Biochemist: The target is ribosome-binding factor A from Buchnera aphidicola: MLKNFNRAERLGHCFQKELSYILYHNIHDPRLFHKGTITNVSVSRDFKYGKVFIILWSLQNKKKISQYLKILQNASGFISFLLGKRISLRILPKLFFFHDSSFLEGEKISLILKKK

The starting antibody Fv, numbered sequentially along each chain, is: VH: DVQLQESGPSLVKPSQTLSLTCSVTGDSKSVVVLSWIRKFPGNRLEYMGYVDINNVAGYNPSLKSRISITRDTSKNQYYLDLNSVTTEDTATYYCANGEGDYWGQGTLVTVSA VL: DIVLTQSPATLSVTPGNSVSLSCRASQSVDDELHWYQQKSHESPRLLIKYASNLASGIPSRFRGRGRGTRFRLSINSVETEDFGMYFCQQDETGPWTFGGGTKLEIK

Structural biologist: All structures and binding effects here are predicted from modelled interfaces, not measured.

Biochemist: Does heavy-chain S30R+E99R make this binder stickier to the target?

Structural biologist: Yes, it is predicted to be far stickier, and becomes the parent sequence. In CDR-H1, Ser30 has no steady contact, whereas Arg30 rests against target Phe103. In CDR-H3, Glu99 only grazes target Trp57 and Leu104, whereas Arg99 lies against Trp57. Arginine's long, cationic side chain plausibly suits these aromatic rings, though neither substitution can take sole credit.

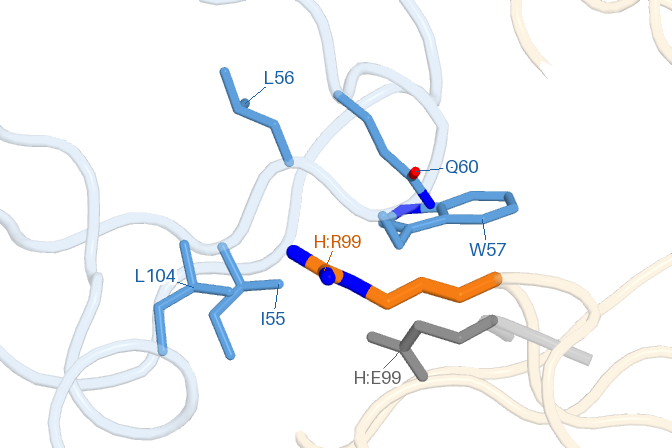
Heavy-chain E99R near target Trp57 and Leu104, with the old side chain gray, the new one orange and target residues blue. Here and below, any dashes link polar atoms that lie close in one sampled model; a bond that most other predictions lack is treated as absent in the text.

Biochemist: Would you expect heavy-chain N54D to destabilise the complex?

Structural biologist: Yes, severe destabilisation is predicted. In CDR-H2, Asn54 hydrogen-bonds to target Gln16, Ser20 and the Ile38 backbone. With aspartate, no reliable binding arrangement emerges, perhaps because it keeps the shape but loses the amide donor and adds a charge.

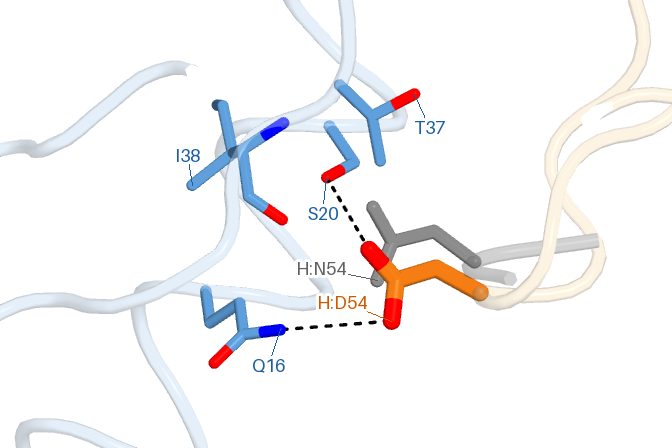
Heavy-chain N54D beside target Gln16, Ser20 and Ile38.

Biochemist: I'm curious whether heavy-chain R30K holds the target more firmly than the parent sequence does.

Structural biologist: No, about as firmly in the predictions, so arginine stays. Lysine only brushes target Phe103, suggesting that arginine's closer contact there is dispensable.

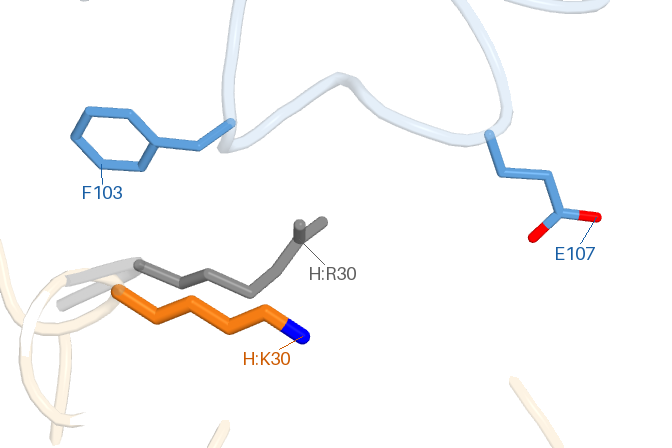
Heavy-chain R30K near target Phe103 and Glu107.

Biochemist: Does heavy-chain G98A + light-chain D91S make the binder stickier?

Structural biologist: No, it is modelled as about equally sticky, and neither is kept. Heavy-chain position 98 has no steady contact either way, and light-chain position 91 still skims target Lys35 and Ser58. Heavy-chain Val32 gains contact with target Thr37, without evident benefit.

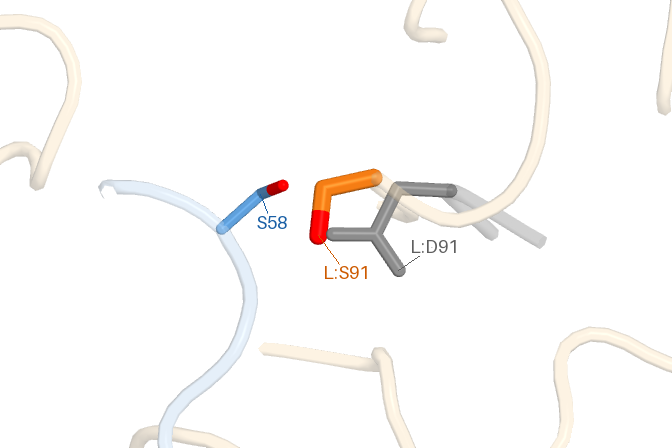
Light-chain D91S beside target Ser58.

Biochemist: Would you expect heavy-chain D52T + light-chain D31H to destabilise the complex?

Structural biologist: Yes, I expect a much less stable complex. Heavy-chain Asp52 hydrogen-bonds to target Thr37, while light-chain Asp31 hardly reaches target Asn61 and Lys64. Disturbing that hydrogen bond may matter, but the candidate cannot be placed reliably, so its contacts are unknown.

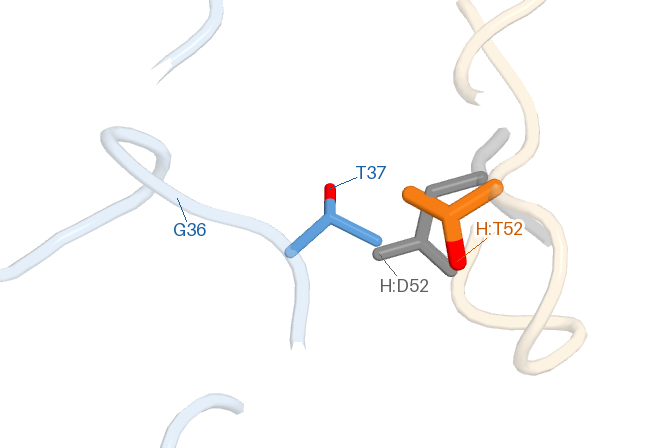
Heavy-chain D52T beside target Gly36 and Thr37.

Biochemist: Does heavy-chain V33I+N54E leave the target more firmly bound?

Structural biologist: No, predicted binding is far less firm. In the parent sequence, Val33 touches target Trp57 and Asn54 makes its hydrogen bonds; the candidate has no trustworthy fit. Glutamate, like aspartate, lacks the amide donor, although the bulkier isoleucine could also contribute.

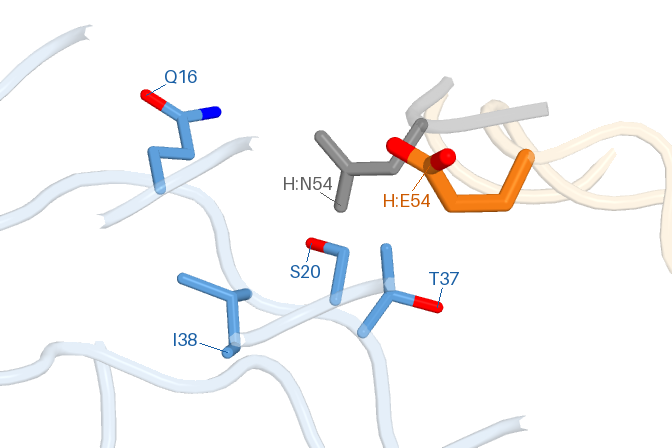
Heavy-chain N54E near target Gln16, Ser20 and Ile38.

Biochemist: Does heavy-chain R30I+R99G make the binder stickier?

Structural biologist: No, it is predicted to be less sticky, so both arginines remain. Ile30 loses the contact with target Phe103, and Gly99 scarcely meets target Trp57. This fits the idea that the arginines, taken together, help cover those aromatic surfaces.

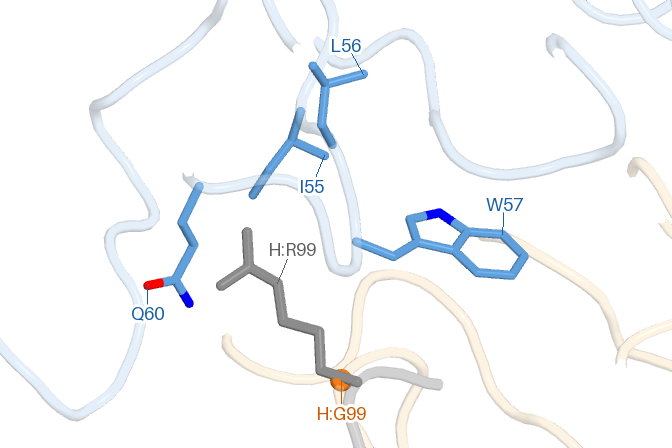
Heavy-chain R99G near target Ile55, Trp57 and Gln60.

Biochemist: Would heavy-chain V32I+D52L+V56H+A57D destabilise the complex?

Structural biologist: Yes, the computed loss is large. In the parent sequence, Val32 meets target Ile55, Asp52 bonds to target Thr37, Val56 sits against target Ser20 and Tyr24, and the Ala57 backbone bonds to that tyrosine. The candidate's placement is uncertain. Leucine cannot replace aspartate's side-chain hydrogen bond, but any of these substitutions could be responsible.

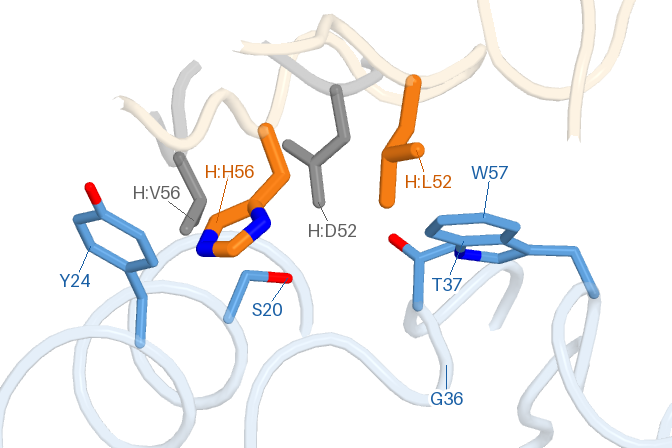
Heavy-chain V56H+D52L with target Ser20, Tyr24 and Thr37.

Biochemist: I wonder whether heavy-chain G98A + light-chain E32D holds the target more firmly.

Structural biologist: No, the modelled grip is about the same, and the parent sequence stands. Heavy-chain Ala98 now reaches target Trp57, and light-chain Asp32 forms a salt bridge with target Lys64 where glutamate simply rests against it. These contacts bring no clear net gain.

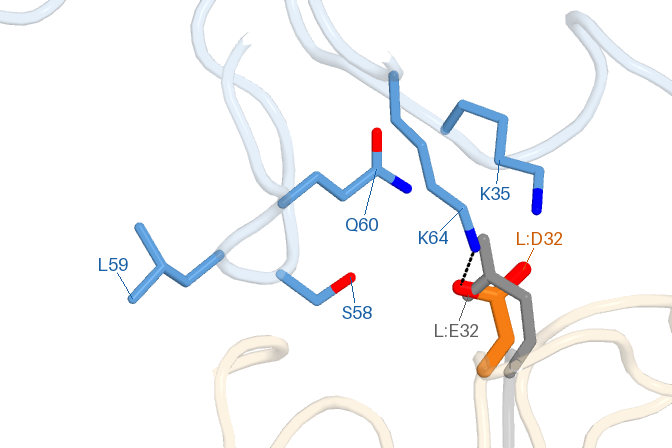
Light-chain E32D near target Lys35 and Lys64.

Biochemist: Does heavy-chain R30G+R99S + light-chain E32R+K49H make the binder stickier?

Structural biologist: No, it is predicted to be far less sticky, with no dependable bound arrangement. It removes the heavy-chain arginines that meet target Phe103 and Trp57, and puts a positive charge at light-chain position 32, which may repel target Lys64. Light-chain framework Lys49 only grazes target Gln60 beforehand. The individual effects cannot be separated.

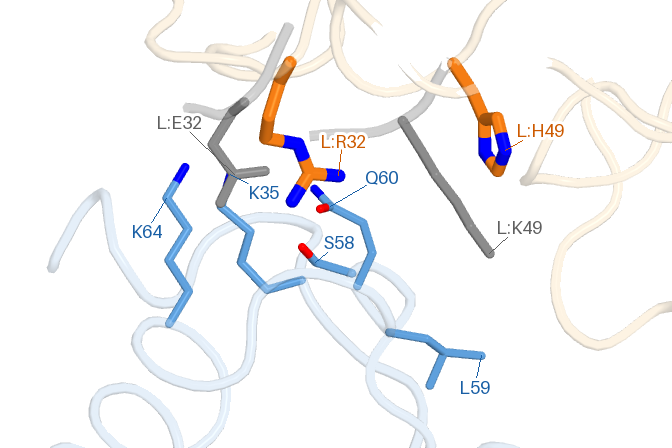
Light-chain E32R+K49H with target Gln60 and Lys64.

Biochemist: Would you expect heavy-chain V56I to destabilise the complex?

Structural biologist: No, stabilisation is predicted, and this becomes the parent sequence. Like valine, isoleucine lies against Ser20 and Tyr24 on a target helix. The partners are unchanged, so I infer that the extra carbon fills this spot more snugly.

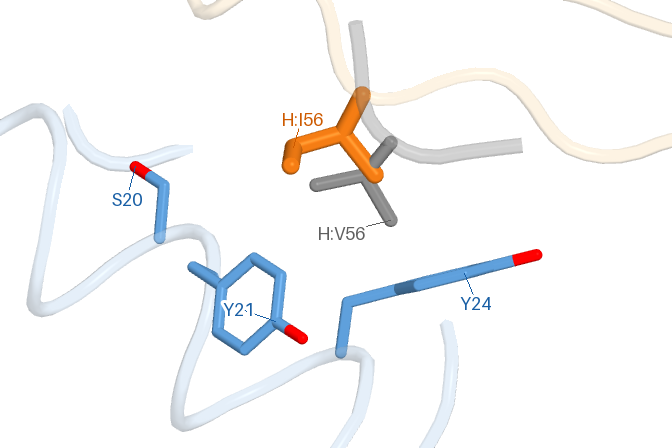
Heavy-chain V56I beside target Ser20, Tyr21 and Tyr24.

Biochemist: Is the target held more firmly with heavy-chain N54T?

Structural biologist: No, far less firmly, the predictions say, and without a convincing fit. Threonine is neutral and can donate a hydrogen bond, so added charge cannot explain every loss here. Asparagine's reach and amide geometry probably suit target Gln16, Ser20 and the Ile38 backbone.

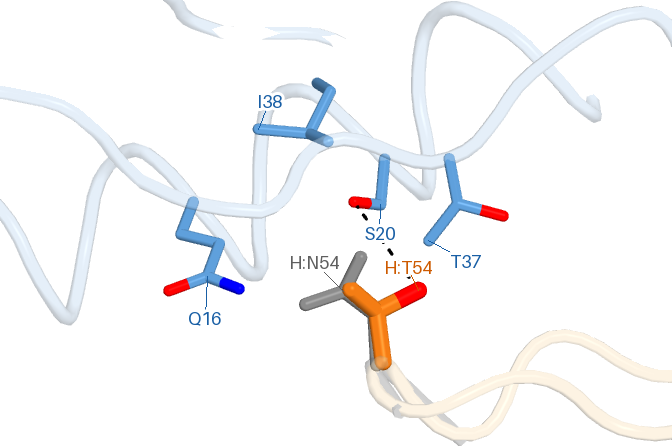
Heavy-chain N54T with target Gln16, Ser20 and Ile38.

Biochemist: Does heavy-chain I53K + light-chain D31M make the binder stickier?

Structural biologist: No, it is computed to be less sticky. Heavy-chain Ile53 covers Thr37 and Thr39 on a target strand, while lysine keeps only Thr37. Light-chain Asp31 now has a salt bridge to target Lys64 in the parent sequence; methionine loses it and just brushes target Asn61. Light-chain Glu92 picks up a bridge to that lysine, apparently without making up the difference.

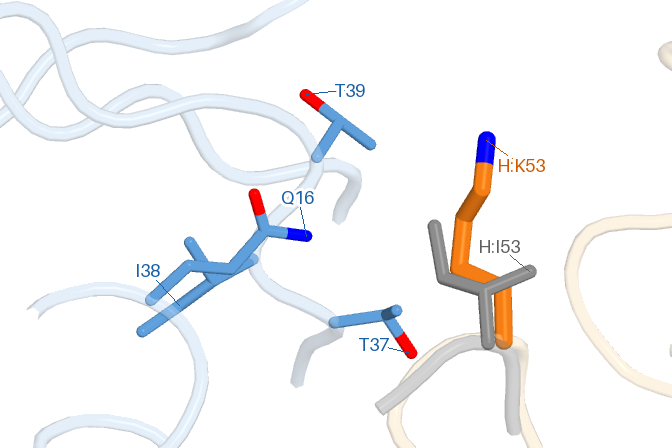
Heavy-chain I53K beside target Thr37 and Thr39.

Biochemist: Would heavy-chain D52G + light-chain Y50V destabilise the complex?

Structural biologist: Yes, strong destabilisation is expected. Glycine removes the heavy-chain side chain that bonds to target Thr37, and valine removes the light-chain ring resting on target Ser58. Either loss could matter, and the candidate's own contacts cannot be assigned reliably.

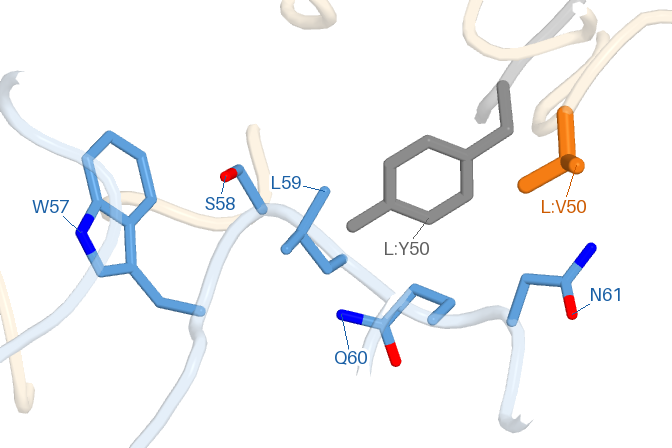
Light-chain Y50V near target Ser58, Leu59 and Gln60.

Biochemist: I'm curious whether heavy-chain S28V+A57T+G58F + light-chain G94M leaves the target more firmly bound.

Structural biologist: Yes, firmer binding is predicted, and all are kept. Heavy-chain Gly58 merely skims target Tyr24, whereas Phe58 lies against target His34. Light-chain Met94 reaches target Phe33 and His34, where glycine has no steady contact. Heavy-chain Thr57 keeps the backbone hydrogen bond to target Tyr24, position 28 still has no steady partner, and heavy-chain Arg99 loses its packing against target Trp57. Covering the target's aromatic loop plausibly helps, though no substitution is isolated.

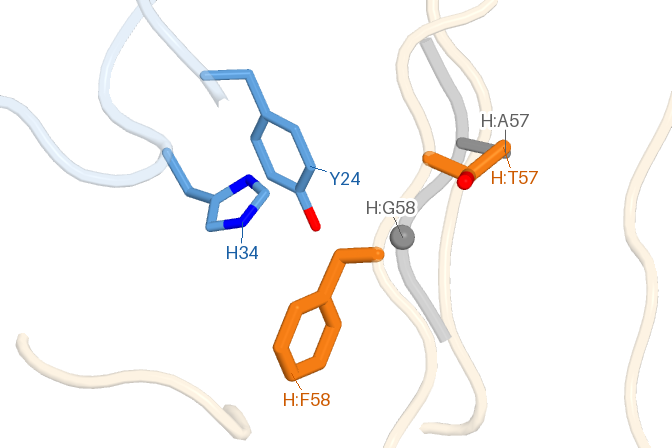
Heavy-chain A57T+G58F with target Tyr24 and His34.

Biochemist: Which design comes out best overall?

Structural biologist: That candidate, with a confidently modelled interface and far better predicted binding than the start. It carries heavy-chain S28V+S30R+V56I+A57T+G58F+E99R and light-chain G94M: VH: DVQLQESGPSLVKPSQTLSLTCSVTGDVKRVVVLSWIRKFPGNRLEYMGYVDINNITFYNPSLKSRISITRDTSKNQYYLDLNSVTTEDTATYYCANGRGDYWGQGTLVTVSA VL: DIVLTQSPATLSVTPGNSVSLSCRASQSVDDELHWYQQKSHESPRLLIKYASNLASGIPSRFRGRGRGTRFRLSINSVETEDFGMYFCQQDETMPWTFGGGTKLEIK

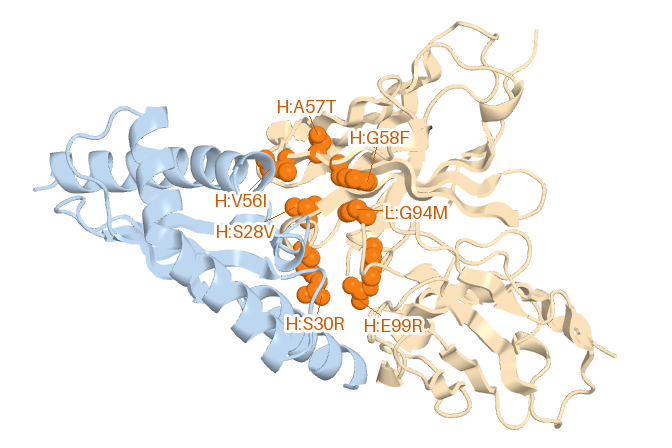
The final complex, with the target pale blue, the binder pale orange and side chains that differ from the start as orange spheres.

Biochemist: What does this target want from a binder?

Structural biologist: The predictions favor precise polar contacts from CDR-H2: heavy-chain Asn54 for target Gln16, Ser20 and Ile38, and probably heavy-chain Asp52 for target Thr37, though that aspartate only changes alongside other residues. Around them they favor hydrophobic side chains, with heavy-chain Ile56 against target Ser20 and Tyr24 the clearest case.

Combined substitutions also support heavy-chain Ile53 on the target strand, heavy-chain Phe58 and light-chain Met94 around target His34, and heavy-chain Arg99 near target Trp57. Arginine or lysine serves at heavy-chain position 30, and acidic light-chain residues at positions 30 to 32 face target Lys64. The predictions argue against replacing heavy-chain Asn54 and, less conclusively, against changing heavy-chain Asp52, removing both added arginines, or losing negative charge beside target Lys64.